Researcher: The surface this nanobody covers is a helical face of an IDEAL domain-containing protein from Bacillaceae, where hydrophobic side chains mix with polar ones.

The target sequence is MKRENSFAELTKASLENTQQKDKFIQSVYIDLLIQEALLKEKRRVIKEKIDEAIDQCDRESFFLLAKQLTEIEEQLNA

The starting binder is QVQLVESGGGLVQAGGSLRLSCAASGFIFSVASMGWYRQAPGKQRELVAAISSSGTLEYGDSVKGRFTISRGNAKNTVYLQMNSLSVEDTAVYYCARLYLGYVGGGIGIPVAYWGQGTQVTVSS

Structure prediction before any mutation:
Amino acid sequence: MKRENSFAELTKASLENTQQKDKFIQSVYIDLLIQEALLKEKRRVIKEKIDEAIDQCDRESFFLLAKQLTEIEEQLNA
Amino acid sequence: QVQLVESGGGLVQAGGSLRLSCAASGFIFSVASMGWYRQAPGKQRELVAAISSSGTLEYGDSVKGRFTISRGNAKNTVYLQMNSLSVEDTAVYYCARLYLGYVGGGIGIPVAYWGQGTQVTVSS
Repeated sequence: MKRENSFAELTKASLENTQQKDKFIQSVYIDLLIQEALLKEKRRVIKEKIDEAIDQCDRESFFLLAKQLTEIEEQLNA
Repeated sequence: QVQLVESGGGLVQAGGSLRLSCAASGFIFSVASMGWYRQAPGKQRELVAAISSSGTLEYGDSVKGRFTISRGNAKNTVYLQMNSLSVEDTAVYYCARLYLGYVGGGIGIPVAYWGQGTQVTVSS
């Protein structure tokens, strides 16, 4: 079984020479969680703006926002 | 688009110092983990130093005490101060944005994006 470890389990699985490595791995994980949350909020806002552009028949804004949405979704799927 | 642009490389005498910079764009730098790697001719790319957004640090064994990684969030830039350079430090130095995942049977920190690299050459 390939085990998906929780953040707490990941820090427990660290090797002995490495209380500093445990802290670094944990800090990278926290960075990634925060980055994901910020991107998800940005996605939500852009989707709202796209709905507004459609309602107003604003083609220029729609295409700009659609490109921005694609870039955000690429970062979230990485 | 993610861009990492290294600068500050060059030729330096053994015992000297050099400071590398990596300007970052296309992602939220203030919450990103960043690192420096290097590759000497005929060798595998290796970790030199890494820093999280909170300032937690990791160094490669061969550079501890000589190199210092730091970050300037206002300038979206990560730095590598290299002191007491020797010929063995000659390599292409790469800026990297870090990720977390399984690598080679354990938890590791794979690189998500690489810069193009800057050459550091230490003369004897």

Numbering runs sequentially along each chain, not by an antibody scheme. How are the designs compared?

Modeller: Each is compared with the template, the best design so far. All structures and binding effects here are computed, not measured.

Researcher: Binder Ser33, in CDR1, rests against target Val28 and hydrogen-bonds to target Asp31. Is predicted binding enhanced by S33Y?

Modeller: No, diminished. The model finds no reliable placement for this design. A tyrosine ring is probably too large for a spot where serine's short side chain already reaches the helix.

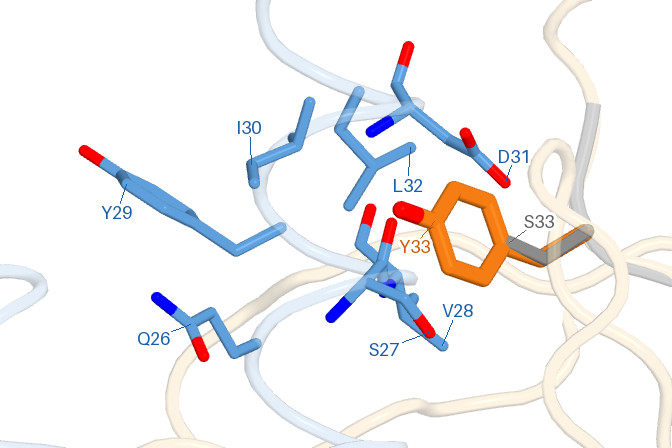
S33Y laid onto the template's pose near target Val28 and Asp31, with the old side chain gray, the new one orange and target residues blue. Each close-up shows one of several predicted models, with close polar atoms joined by dashes; the text goes by what most predictions agree on, which may be fewer bonds.

Researcher: Binder Ile107, in CDR3, touches target Leu10. Could you check whether I107L gives the target a stronger partner than the template?

Modeller: It gives an equivalent one in the prediction, so isoleucine stays. The leucine meets target Ile25 instead, perhaps trading one hydrophobic contact for another of similar worth.

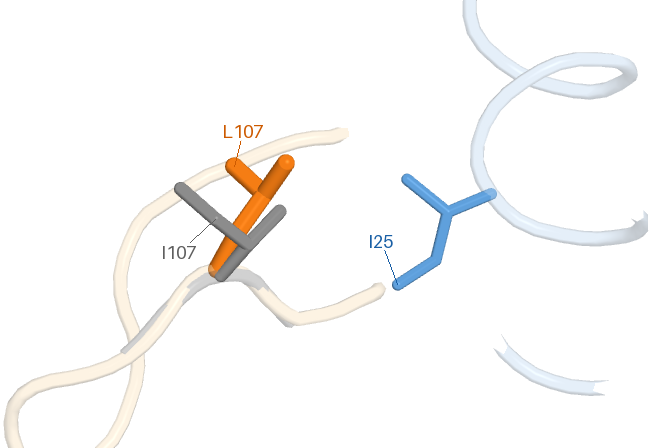
I107L beside target Ile25, with the old binder laid onto the new pose.

Researcher: Binder Ala32, in CDR1, only grazes target Asp31 and Gln35. If the binder carried A32S, would its modelled binding get stronger?

Modeller: No, it would stay about the same, and the swap is not kept. Serine grazes the same residues, and its hydroxyl apparently finds nothing useful to do.

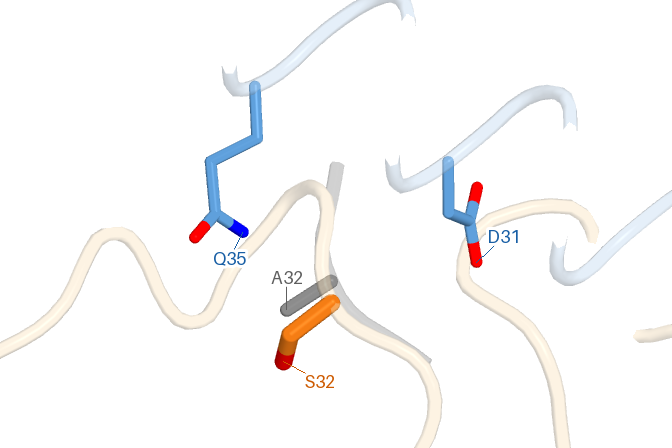
A32S beside target Asp31 and Gln35.

Researcher: Binder Ser52, in CDR2, sits against target Ser27 and hydrogen-bonds to it. Is S52Y bad news for binding?

Modeller: Yes, predicted binding suffers. No dependable bound arrangement emerges. Tyrosine has a hydroxyl too, but carries it on a long, rigid ring that likely cannot fit this close approach.

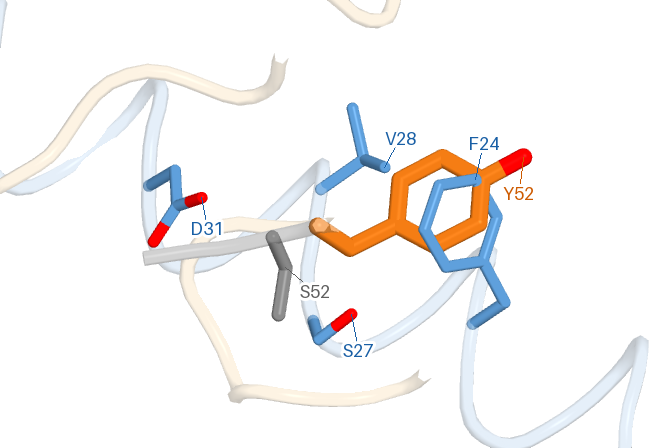
S52Y laid onto the template's pose near target Phe24, Ser27, Val28 and Asp31.

Researcher: Binder Tyr99, in CDR3, leans on target Leu32. Does Y99T enhance binding?

Modeller: Yes, predicted binding is enhanced, and this becomes the template. Threonine only brushes target Val28 and Leu32, but neighbouring binder Leu100 gains contact with both. Removing the ring may let that leucine settle onto the hydrophobic surface.

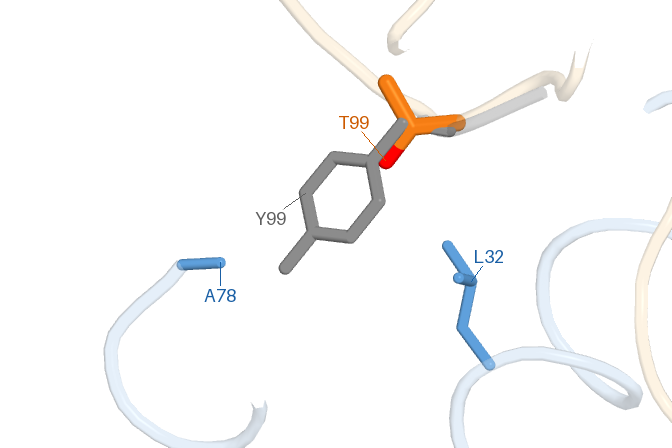
Y99T with target Leu32 and Ala78.

Researcher: Back at binder Ser33, which contacts target Val28 and Asp31, does S33K give the target a stronger partner?

Modeller: No, a far weaker one is predicted, with no trustworthy placement. Lysine might seem a natural match for the aspartate, but both it and tyrosine lose here, suggesting that small size matters more than complementary charge.

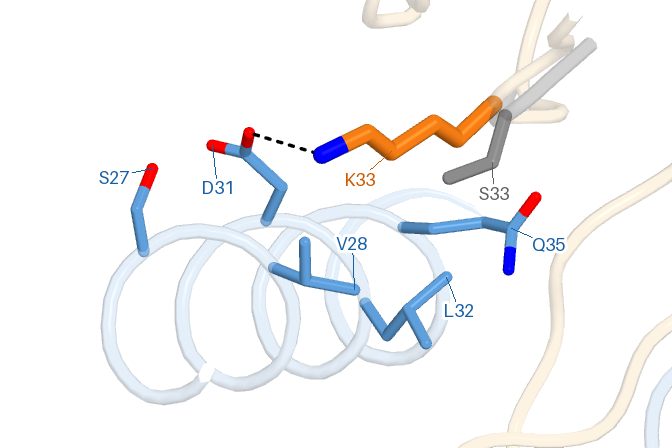
S33K among target Ser27, Val28, Asp31, Leu32 and Gln35.

Researcher: Binder Gly26, in CDR1, skims target Gln75, while binder Thr56, in CDR2, lies against target Phe24 and Ser27. With G26Y+T56W, would binding get stronger?

Modeller: No, it is expected to weaken instead. The tyrosine still only skims Gln75, while the tryptophan keeps threonine's partners and adds target Gln20 and Lys23. That broader contact doesn't explain the loss, and neither swap can be blamed alone.

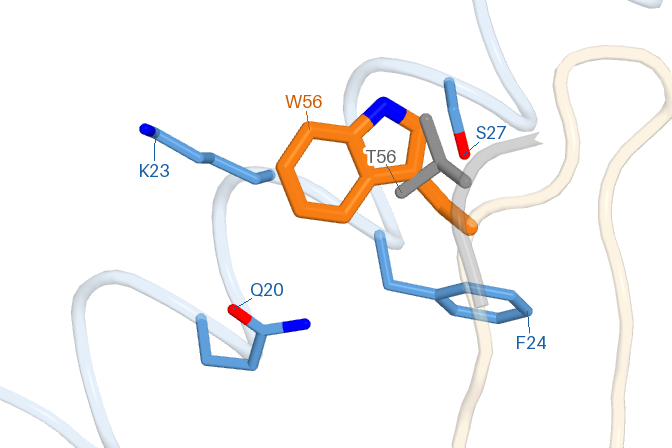
T56W with target Gln20, Lys23, Phe24 and Ser27.

Researcher: Binder Ala32 still lies at the fringe of target Asp31 and Gln35. Is A32S bad news now that the template carries Y99T?

Modeller: No, the prediction is neutral news again, and alanine stays. Serine's contacts remain just as marginal, so either small residue seems acceptable in both backgrounds.

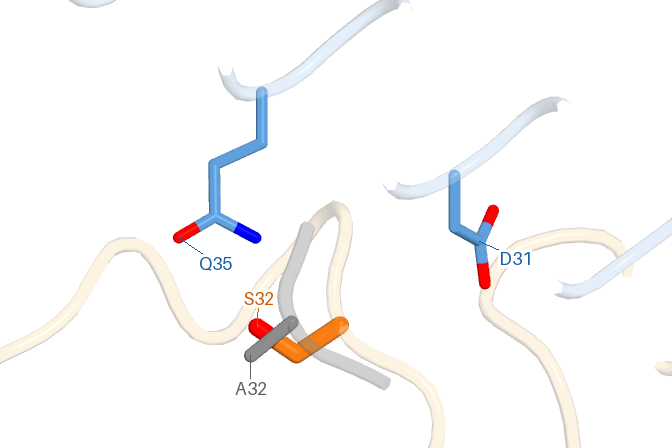
A32S next to target Asp31 and Gln35.

Researcher: Binder Leu100, in CDR3, nestles among target Val28, Tyr29 and Leu32. Is binding enhanced by L100N?

Modeller: No, computed binding is diminished. Asparagine keeps Tyr29 and Leu32 but loses Val28. Though close to leucine in size, its polar amide probably gives up favorable interactions with water for little return on this greasy patch.

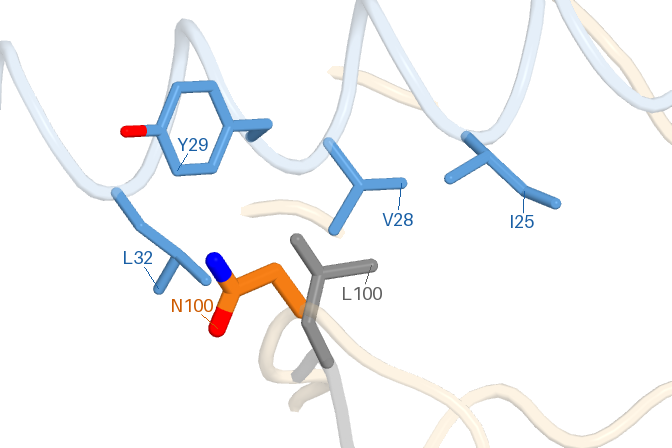
L100N with target Ile25, Val28, Tyr29 and Leu32.

Researcher: Binder Glu58, in CDR2, touches target Phe24, and binder Arg97, in CDR3, hydrogen-bonds to target Gln35. Could you check whether E58D+R97K makes a stronger partner?

Modeller: Yes, a stronger partner is predicted, and both swaps enter the template. The aspartate keeps Phe24 and forms a salt bridge with target Lys21, while binder Lys97 hardly reaches Gln35. The new charge pair may help, but the swaps arrive together, so neither earns separate credit.

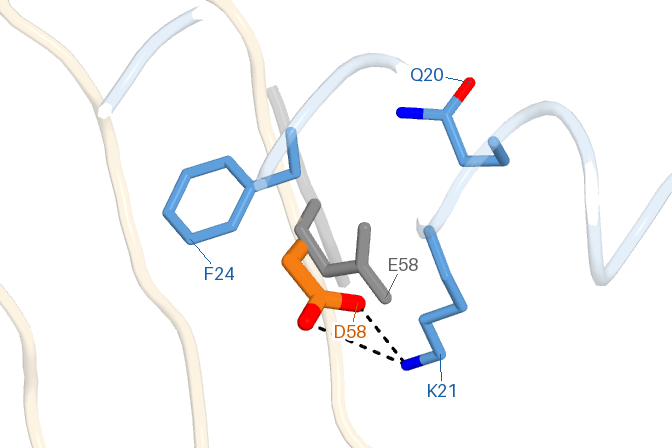
E58D with target Gln20, Lys21 and Phe24.

Researcher: Binder Ile28, in CDR1, presses on target Leu38 and Leu39, and binder Leu98, in CDR3, on target Phe24. If the binder carried I28M+L98M, would it bind more strongly?

Modeller: No, modelled binding would weaken sharply, and the complex becomes uncertain. Methionine is hydrophobic but unbranched and more flexible, so it may fill these sites less snugly. Either swap, or both, could be responsible.

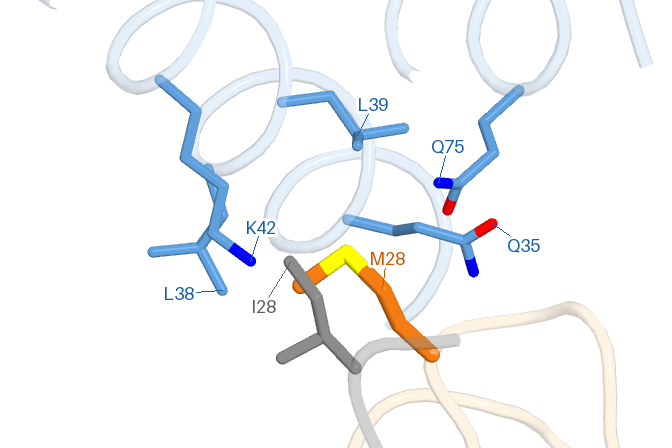
I28M with target Gln35, Leu38, Leu39, Lys42 and Gln75.

Researcher: Binder Leu57, in CDR2, makes a backbone hydrogen bond with target Gln20. Frankly, is L57T bad news?

Modeller: No, it's neutral for predicted binding, and leucine stays. Threonine makes the same backbone bond, which presumably depends little on the side chain.

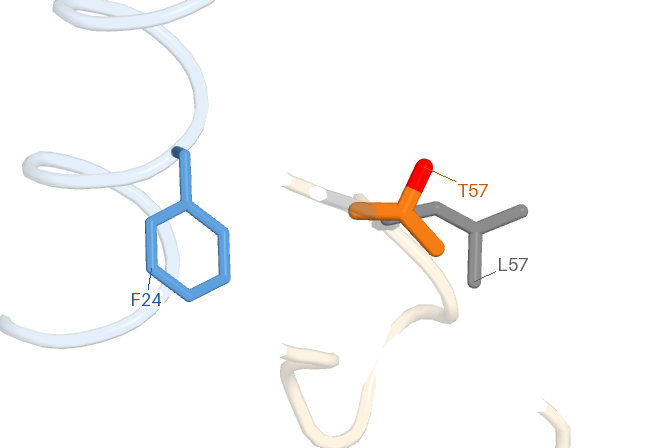
L57T near target Phe24.

Researcher: Binder Ile109, in CDR3, fits against target Phe24, Ile25 and Val28. Does I109L enhance binding?

Modeller: No, predicted binding is greatly diminished. The model cannot place the binder with confidence. Leucine merely moves a branch one carbon outward, which suggests that this site depends on exact shape as well as hydrophobicity.

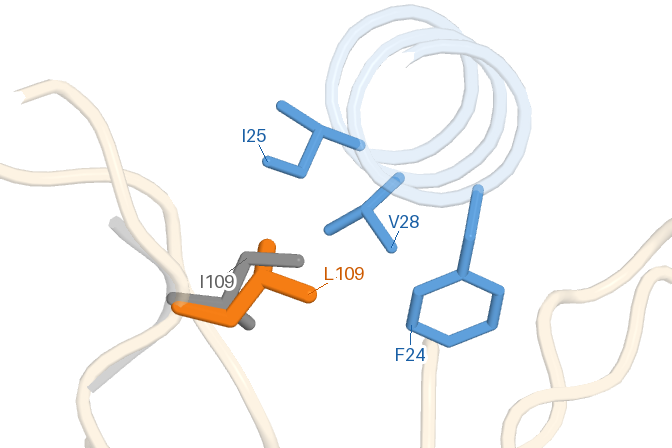
I109L with target Phe24, Ile25 and Val28.

Researcher: Binder Pro110, in CDR3, has no lasting contact with the target. Does P110G make a stronger partner than the template?

Modeller: Yes, a stronger one by computation, and it becomes the template. Glycine makes no consistent contact either, but others shift. Binder Val2 meets target Gln75, binder Val31 gains a backbone hydrogen bond with target Gln35, and binder Thr56 reaches target Lys23, while binder Ile28 loses target Leu39. Freeing the backbone from proline's ring may let the nanobody reseat itself.

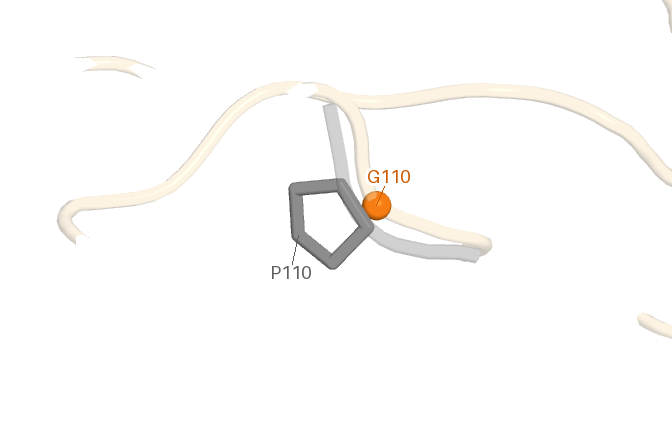
P110G, with no target residue close enough to be drawn.

Researcher: Binder Ser52 still hydrogen-bonds to target Ser27. Would binding get stronger with S52D?

Modeller: No, it is predicted to weaken greatly. Aspartate keeps that bond but brings a negative charge close to target Asp31. Binder Thr56 loses target Lys23 and Ser27, although binder Ile28 and Asp58 regain target Leu39 and Lys21, respectively. Repulsion is the likely cost, and together with the tyrosine result it points to a small, neutral residue here.

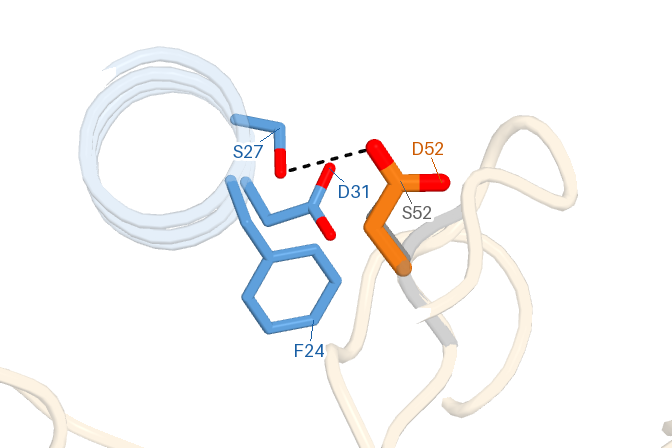
S52D with target Phe24, Ser27 and Asp31.

Researcher: Binder Ser53, in CDR2, hydrogen-bonds to target Asp31 through both backbone and side chain. Is S53D bad news?

Modeller: Yes, expected binding suffers badly, and no convincing complex forms in the model. The swap replaces a hydrogen-bond donor with a carboxylate, which probably repels the very aspartate that serine holds.

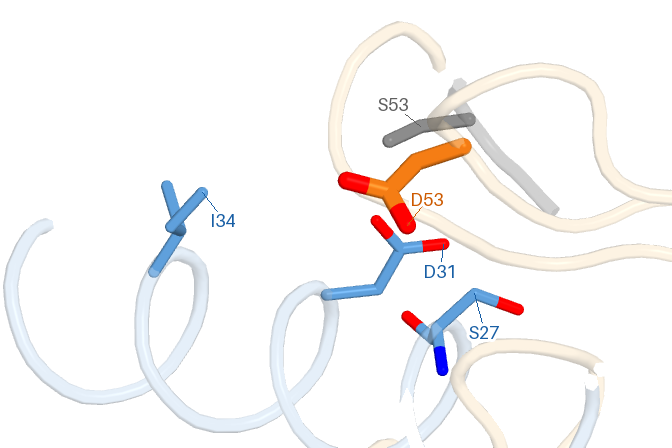
S53D laid onto the template's pose near target Ser27, Asp31 and Ile34.

Researcher: Binder Thr56 now contacts target Lys23, Phe24 and Ser27. Is binding enhanced by T56S?

Modeller: No, predicted binding is essentially unaltered, so threonine stays. Without the methyl group, serine only brushes those residues, suggesting that this packing contributes little.

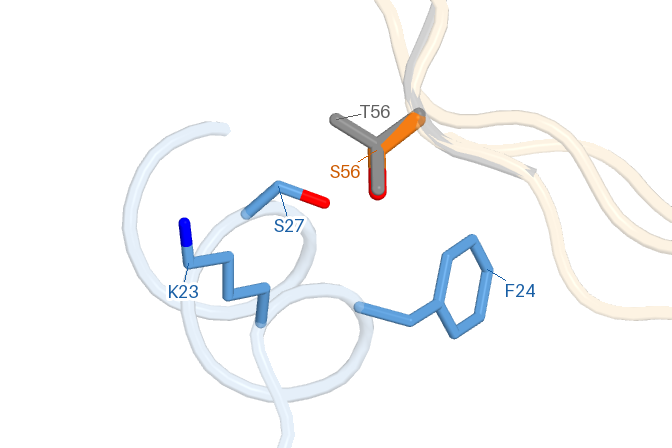
T56S near target Lys23, Phe24 and Ser27, with the old binder laid onto the new pose.

Researcher: Binder Phe27, in CDR1, makes glancing contact with target Gln75. Could you check whether F27M gives the target a stronger partner?

Modeller: Yes, a stronger partner is predicted, and it becomes the template. Methionine's contact with Gln75 is just as faint. Binder Ile28 regains target Leu39, while binder Val31 loses its backbone bond with target Gln35. The loop may adjust, but these contacts don't clearly explain the gain.

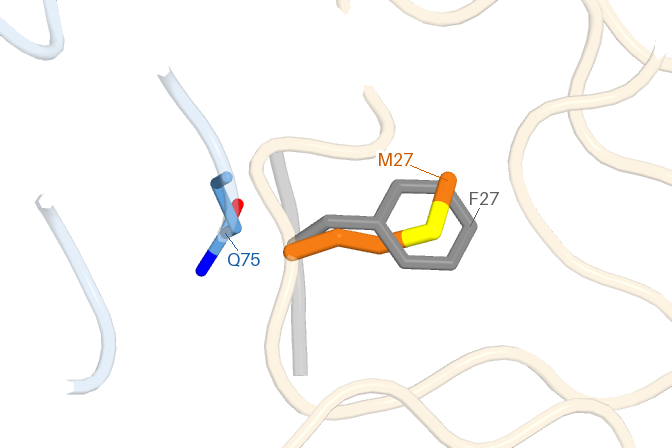
F27M beside target Gln75.

Researcher: Which design comes out best overall?

Modeller: The one carrying F27M+E58D+R97K+Y99T+P110G. It is predicted to bind far better than the start, with a confidently modelled interface.

Its sequence is QVQLVESGGGLVQAGGSLRLSCAASGMIFSVASMGWYRQAPGKQRELVAAISSSGTLDYGDSVKGRFTISRGNAKNTVYLQMNSLSVEDTAVYYCAKLTLGYVGGGIGIGVAYWGQGTQVTVSS

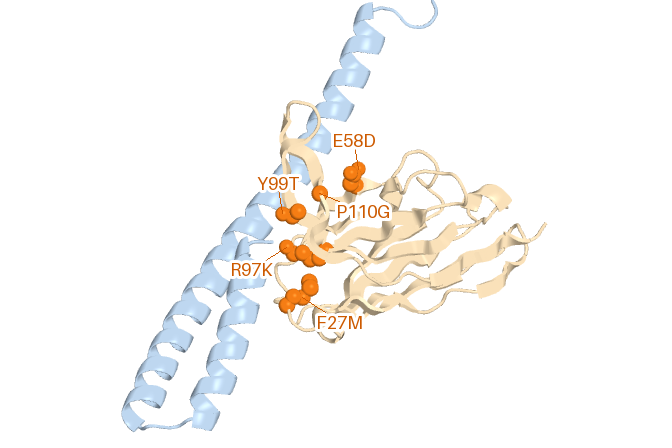
The whole final complex, with the target pale blue, the binder pale orange and side chains that differ from the start as orange spheres.

Researcher: What does this target want from a binder?

Modeller: The predictions favor small, neutral hydrogen-bonding residues facing target Ser27 and Asp31, supplied by binder Ser33, Ser52 and Ser53. Around that polar center they favor branched hydrophobic side chains. Binder Leu98, Leu100 and Ile109 cover the patch formed by target Phe24, Ile25, Val28, Tyr29 and Leu32, while binder Ile28 and Val31 cover target Ile34, Leu38 and Leu39 farther along the helix.

Next to those anchors, they favor binder Met27, Thr99 and Gly110, which make little contact themselves and may help their neighbours sit well. Binder Asp58 and Lys97 are favored as a pair. In the final model, Asp58 touches target Phe24 without the earlier salt bridge, and Lys97 hydrogen-bonds to target Gln35. The modest swaps at binder positions 32, 56, 57 and 107 make little predicted difference.

On the binder, the predictions argue against bulk at 33 or 52, negative charge at 52 or 53, a polar amide at 100 and even leucine at 109. They also disfavor G26Y+T56W and I28M+L98M, each judged only as a pair.